A methionine on a strand of the target, 2-iminobutanoate/2-iminopropanoate deaminase, lies at the heart of the site. A 64-residue minibinder pairs its first strand with that strand, while its second strand and second helix touch the surface on either side. All structures and outcomes here are computed, with a model's assessment of the interface standing in for an assay.

Target sequence: MKLIYTDQAPAAVGPYSQAVQLSNGFLYISGQLGFDPKTMVLGTDIQTQASQVLANINAILIAANYNKNNVVKTTILLKDINDFSVVNEVYETFFGLHKPARSTFAVKDLPKAGLVEIEIIAFK

Starting binder: SKKRRPMLALSKNKKGKLTAKPLGVVGGELTEKDRKFYEELIKNVPKMTYEEVKEAVREYIEKN

Backbone model:
């Protein structure tokens, strides 16, 4: 089991890793919030945050020698379900023709005042 | 490399101007210089855009 780290995504701020890679080819990426990894500034709106979430995920995939086409499951956590259509557009642009399994639901709160969080399972 | 940085959440107030809320510190201890920089930045945020805030923080990090 390998712990994945990159400074191209926000540093883990608690008792977790950015991702864990198993010897069987699975990669588990911790839920990502929309912080800019260099400045740790969180944007004001859902589109800005969702774009940064996916950029952070992509950086972690690359650090583990995976790519977005290796993603098999996404879980999207929303502060407000009414943000679904905006997040879905950003998500579709990111994945293109690739269509991982997906769960999406609203939560009472996200850490650090986030509007969206996405966790990832990848396999290759 | 570890870099100590406040986490900032940006939002808009009732007048549509940016505000910043500190959310804690990543990667260690604030220096006095860091504290002064972020205090002054937070005061100026209402006159700035999101991209301007990121640029100011990036420039500070590169210089320090």

Each step is compared with the parent, the best design so far. Swaps are always in the binder.

## Step 1: M7I

Problem: How does M7I, in the first strand, affect the design?

Solution: It ranks worse. Binder Met7 packs against target Phe35, Met40 and Lys112, but with isoleucine the model cannot place the binder confidently. A shorter, branched side chain may fit less well than flexible methionine.

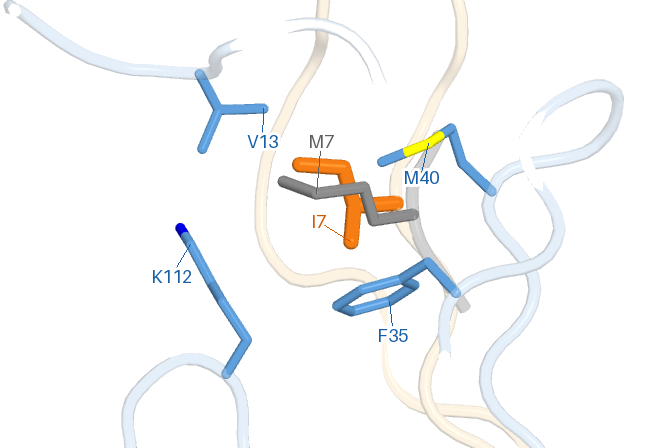
M7I beside target Val13, Phe35, Met40 and Lys112, with the old side chain gray, the new one orange and target residues blue. In every panel, a dashed line is a polar contact in that particular model; some don't hold up in repeat predictions, and the text doesn't count them.

## Step 2: L8E and L10W

Problem: What follows when the first strand takes L8E and L10W?

Solution: Predicted affinity is much lower. Binder Leu8 makes backbone hydrogen bonds with target Met40 and Leu42, while Leu10 bonds to the Leu42 backbone and rests on Val41. No reliable pose remains; the charge, the bulk or both may disturb strand pairing.

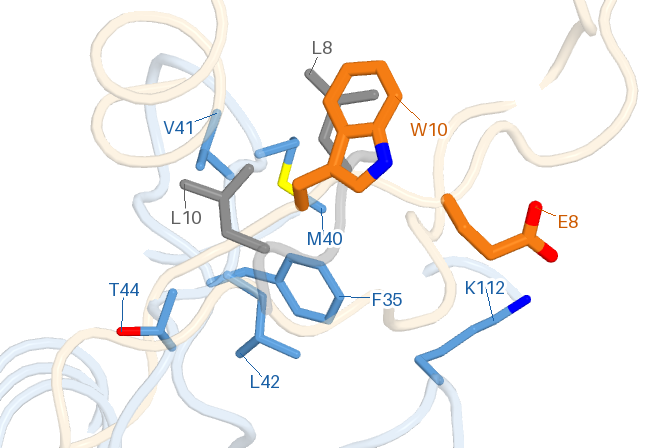
L8E and L10W laid onto the parent's pose, near target Met40, Val41 and Leu42.

## Step 3: A9S and V57T

Problem: How do A9S in the first strand and V57T in the second helix fare?

Solution: They rank far worse, and the binder's placement becomes uncertain. Its Ala9 and Val57 originally touch target Leu42 and Thr39, respectively. Each swap puts a hydroxyl at a nonpolar contact, and either could be responsible.

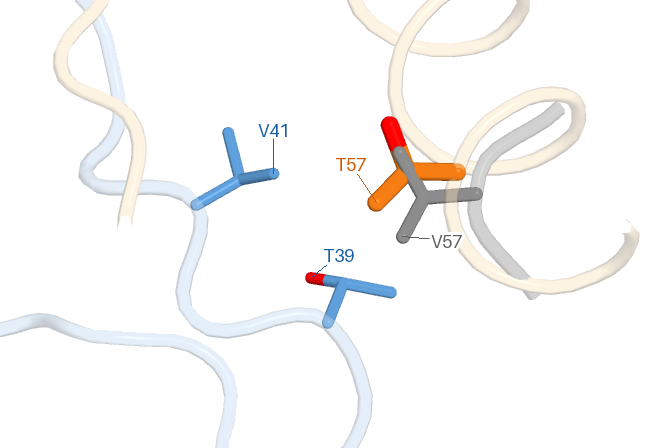
V57T near target Thr39 and Val41.

## Step 4: L8V

Problem: What does L8V do on its own?

Solution: It is expected to reduce affinity. Binder Val8 keeps the backbone bonds to target Met40 and Leu42, so the contacts do not explain the drop.

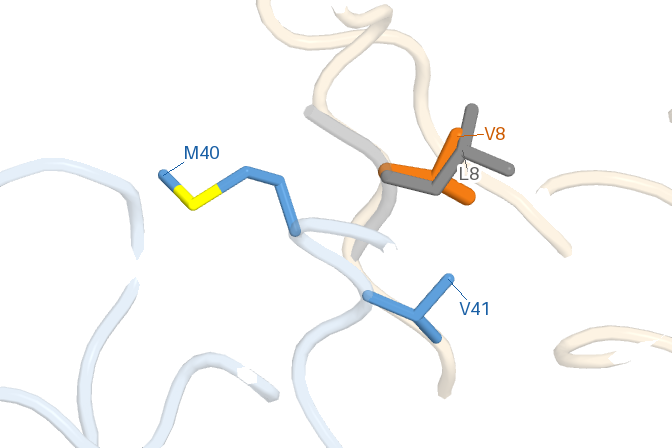
L8V beside target Met40 and Val41.

## Step 5: M7S and V26W

Problem: What is the effect of M7S with V26W in the second strand?

Solution: Predicted affinity is far lower, with no trustworthy pose. Binder Met7 and Val26 both contact target Met40, and Val26 also meets Val13. Serine may leave a gap, tryptophan may crowd the patch, or both.

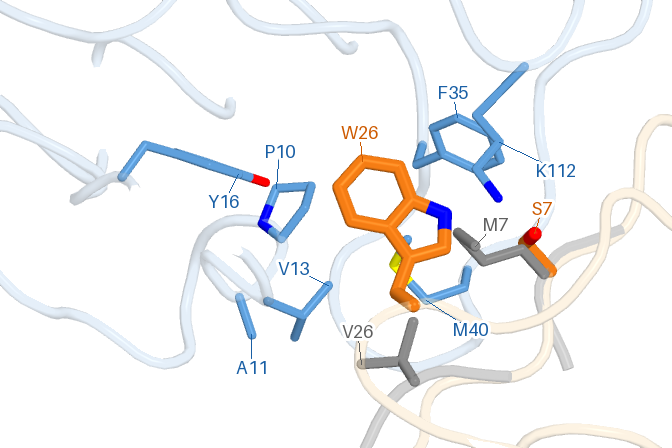
M7S and V26W near target Val13, Phe35, Met40 and Lys112.

## Step 6: L10A and L23K

Problem: How does the binder respond to L10A and L23K, one in each strand?

Solution: It ranks much worse and finds no dependable position. Alanine shortens the side chain resting on target Val41. Lysine replaces a leucine lying against target Phe35 and Lys112, where positive charges could repel. The effects cannot be separated.

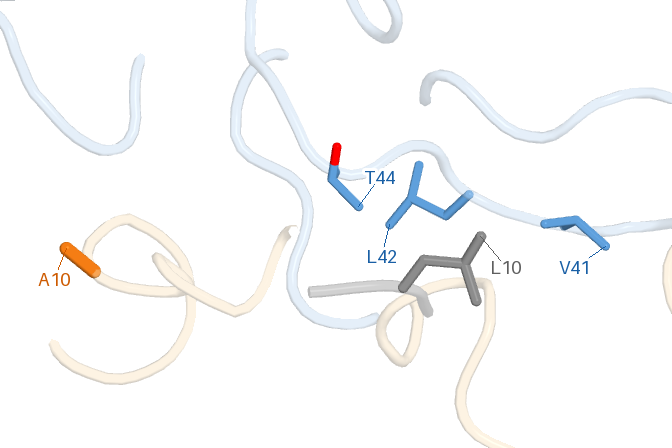
L10A laid onto the parent's pose, near target Val41, Leu42 and Thr44.

## Step 7: Y50D

Problem: What does Y50D, in the second helix, do to predicted affinity?

Solution: Predicted affinity is higher, so this becomes the parent. Binder Tyr50 lies against target Gly43 and Thr48, whereas Asp50 hydrogen-bonds to the backbone and side chain of Thr44, despite the like charge of nearby Asp45. Binder Leu10 also reaches Gly43, and Arg58 forms a salt bridge with target Asp36 as Lys54 leaves it. The gain may reflect this wider adjustment.

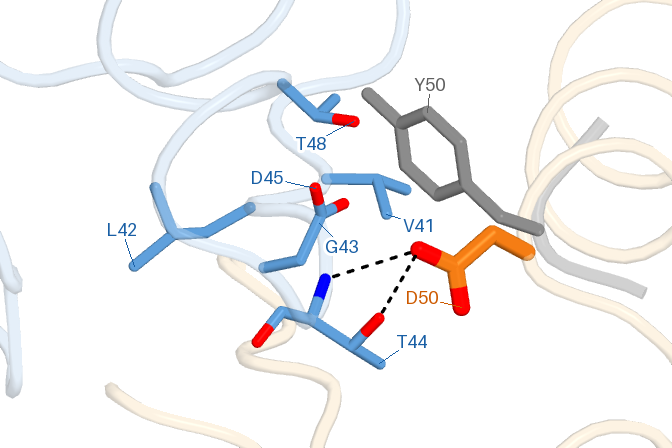
Y50D near target Gly43, Thr44, Asp45 and Thr48.

## Step 8: L23M and K63R

Problem: How do L23M and K63R, near the binder's end, compare with the parent?

Solution: The pair ranks better and is carried forward. Binder Met23 keeps leucine's packing on target Lys112 and adds a hydrogen bond to it through the backbone, though Leu8 loses touch with target Val41. Position 63 has no lasting contact either way, making Met23 the likelier, though unproven, contributor.

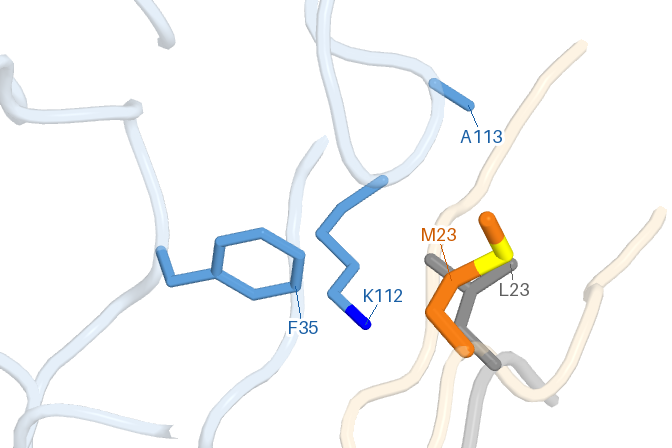
L23M beside target Phe35, Lys112 and Ala113.

## Step 9: A9E

Problem: What happens with A9E in the first strand?

Solution: It is expected to reduce affinity sharply. Binder Ala9 sits against target Leu42, but glutamate only grazes Leu42 and Ala113. Binder Leu10 also loses its Leu42 packing, and Asp50 its Gly43 contact. A long, charged side chain seems ill suited to this nonpolar spot.

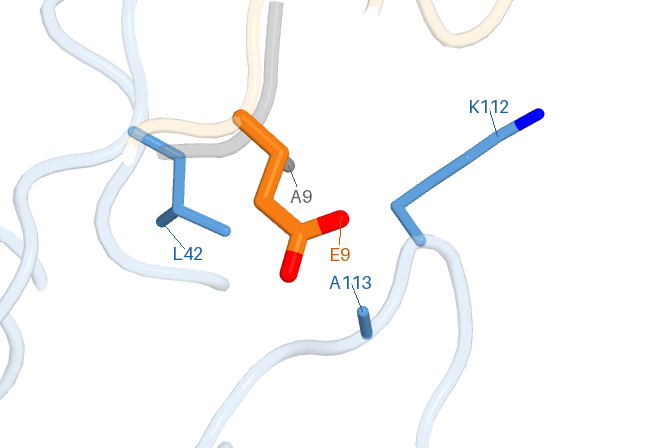
A9E near target Leu42, Lys112 and Ala113.

## Step 10: K2Y and I61E

Problem: How do K2Y in the opening loop and I61E in the second helix rank?

Solution: They rank far worse. Binder Tyr2 gains contacts with target Tyr5 and Ala11, while Glu61 loses isoleucine's faint touch on Lys38 and Thr39. Binder Leu10 no longer packs against target Leu42 or Gly43, suggesting that one or both swaps unsettle the central interface.

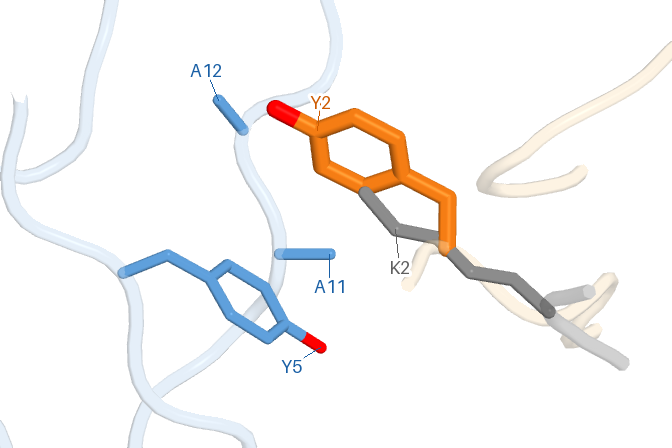
K2Y near target Tyr5, Ala11 and Ala12.

## Step 11: P6L and D34E

Problem: What comes of P6L in the first strand and D34E in the first helix?

Solution: Predicted affinity is higher, and both swaps stay. Binder position 6 only brushes target Thr39 and Met40 before and after, and position 34 makes no steady contact. Replacing proline could favor the strand, and glutamate the helix, but the contacts offer no explanation.

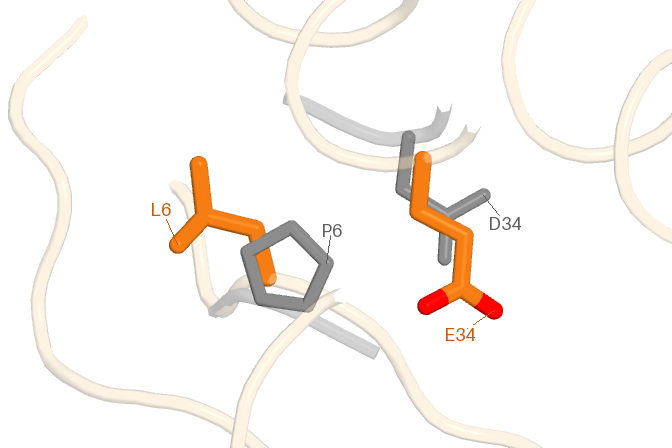
P6L and D34E, with no target residue close enough to draw.

## Step 12: K2S and R58K

Problem: What is expected of K2S with R58K in the second helix?

Solution: The pair should greatly reduce predicted affinity, and no confident pose emerges. Binder Lys2 has no stable contact, whereas Arg58 bridges to target Asp36 and packs on Thr39. Lysine keeps the charge but lacks arginine's broad hydrogen-bonding group, a plausible cause, although K2S may contribute.

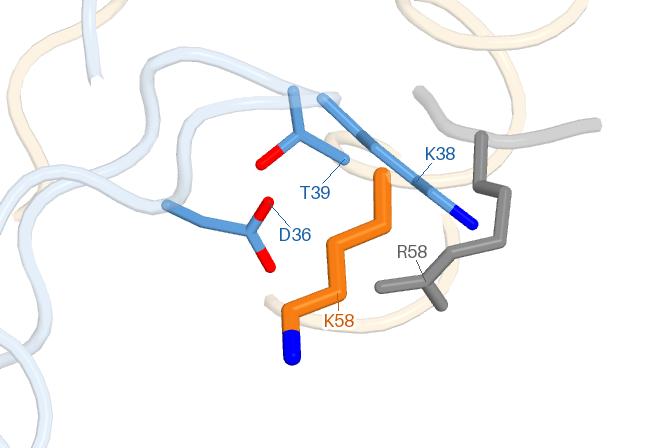
R58K laid onto the parent's pose, near target Asp36, Lys38 and Thr39.

## Step 13: M23L and D50Y

Problem: What if M23L and D50Y restore two starting residues?

Solution: The design ranks worse. Binder Leu23 retains the backbone bond to target Lys112 and touches Phe35, so that bond does not require methionine. Binder Tyr50 trades the Thr44 bonds for packing on target Val41, Gly43 and Thr48, and Leu10 loses packing on Leu42 and Gly43. This step alone cannot divide the blame.

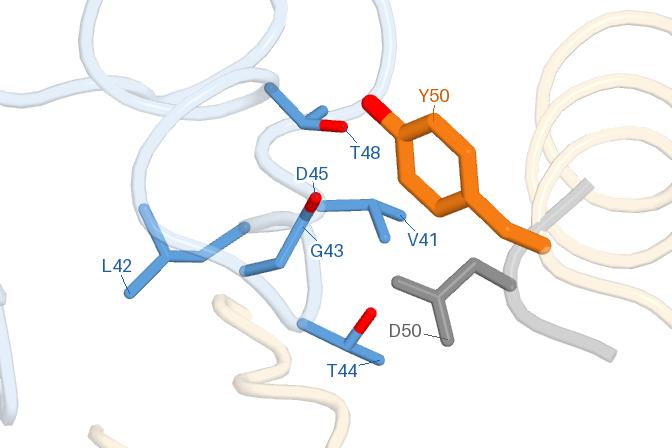
D50Y near target Val41, Gly43, Thr44 and Thr48.

## Step 14: L8V and V26L

Problem: How does L8V fare alongside V26L?

Solution: Predicted affinity is much lower. Binder Val8 again preserves the backbone pairing, while Leu26 keeps valine's contact with target Val13 but loses Met40. Since L8V alone hurt an earlier parent, both swaps may contribute.

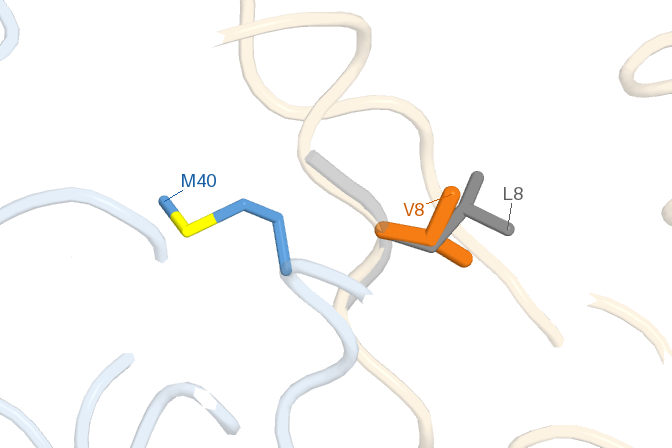
L8V beside target Met40.

## Step 15: L6S and M23A

Problem: Where do L6S and M23A leave the design?

Solution: It ranks far worse, without a dependable pose. Binder Leu6 only skims target Thr39 and Met40, while Met23 lies against Lys112. Alanine probably sacrifices that packing, but serine could also matter.

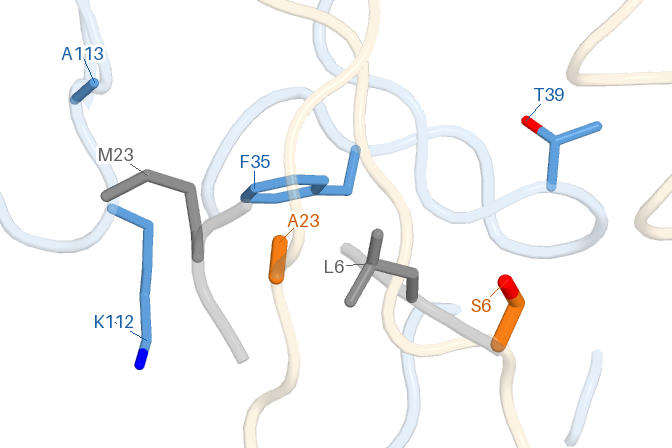
L6S and M23A laid onto the parent's pose, near target Phe35, Thr39 and Lys112.

## Step 16: D50Y

Problem: What does D50Y do by itself?

Solution: Predicted affinity is about the same, and the parent stays. Binder Tyr50 again exchanges bonds to target Thr44 for packing on Val41, Gly43 and Thr48, which apparently compensates here. Aspartate's earlier advantage thus seems to depend on context, and the drop in step 13 points toward M23L.

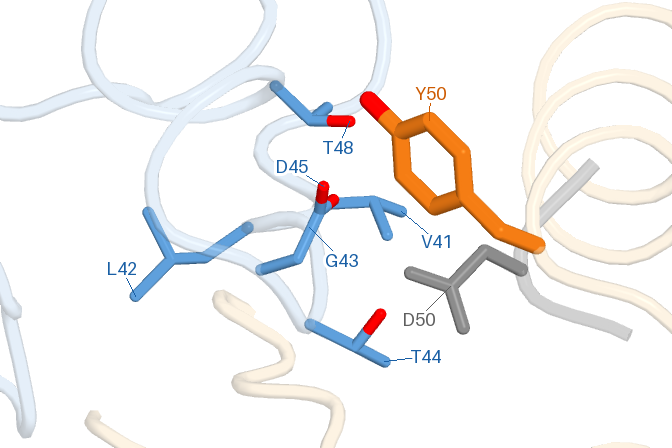
D50Y among target Val41, Gly43, Thr44 and Thr48.

## Step 17: K12L and V57A

Problem: How do K12L in the first strand and V57A in the second helix compare?

Solution: They rank about level with the parent, which is retained. Binder position 12 grazes target Thr44 either way. Binder Ala57 still meets target Thr39, and Ile61 joins it, perhaps offsetting the lost contact between binder Val53 and target Val41.

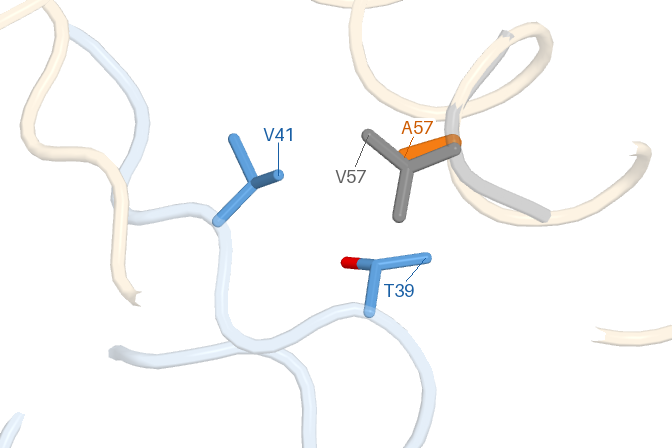
V57A near target Thr39 and Val41.

## What the target wants

The best design comes from step 11 and carries P6L, L23M, D34E, Y50D and K63R. It ranks far better than the start, with a confidently predicted interface.

Final binder: SKKRRLMLALSKNKKGKLTAKPMGVVGGELTEKERKFYEELIKNVPKMTDEEVKEAVREYIERN

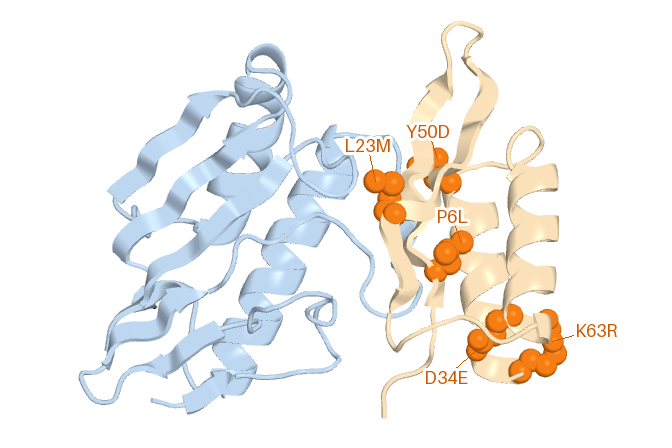
The final complex, with the target pale blue, the binder pale orange and side chains that differ from the start as orange spheres.

The predictions favor backbone pairing of binder Leu8 and Leu10 with target Met40 and Leu42, surrounded by nonpolar side chains. Binder Met7 spans target Val13, Phe35, Met40 and Lys112, small Ala9 fits against Leu42, Val26 meets Val13 and Met40, and methionine appears preferable at position 23, beside Lys112. Binder Arg5, never varied, bonds to the backbone of target Lys38.

Along the second helix, the modelled interface uses binder Val53 and Lys54 against target Val41, a small nonpolar residue at 57 against Thr39, and Arg58 opposite Asp36. Position 50 accepts aspartate or tyrosine in the final design.

The predictions disfavor isoleucine at binder position 7, valine at 8 and glutamate at 9. Paired swaps also suggest, less firmly, avoiding polar or markedly resized side chains at the nonpolar contacts, and lysine in place of Arg58.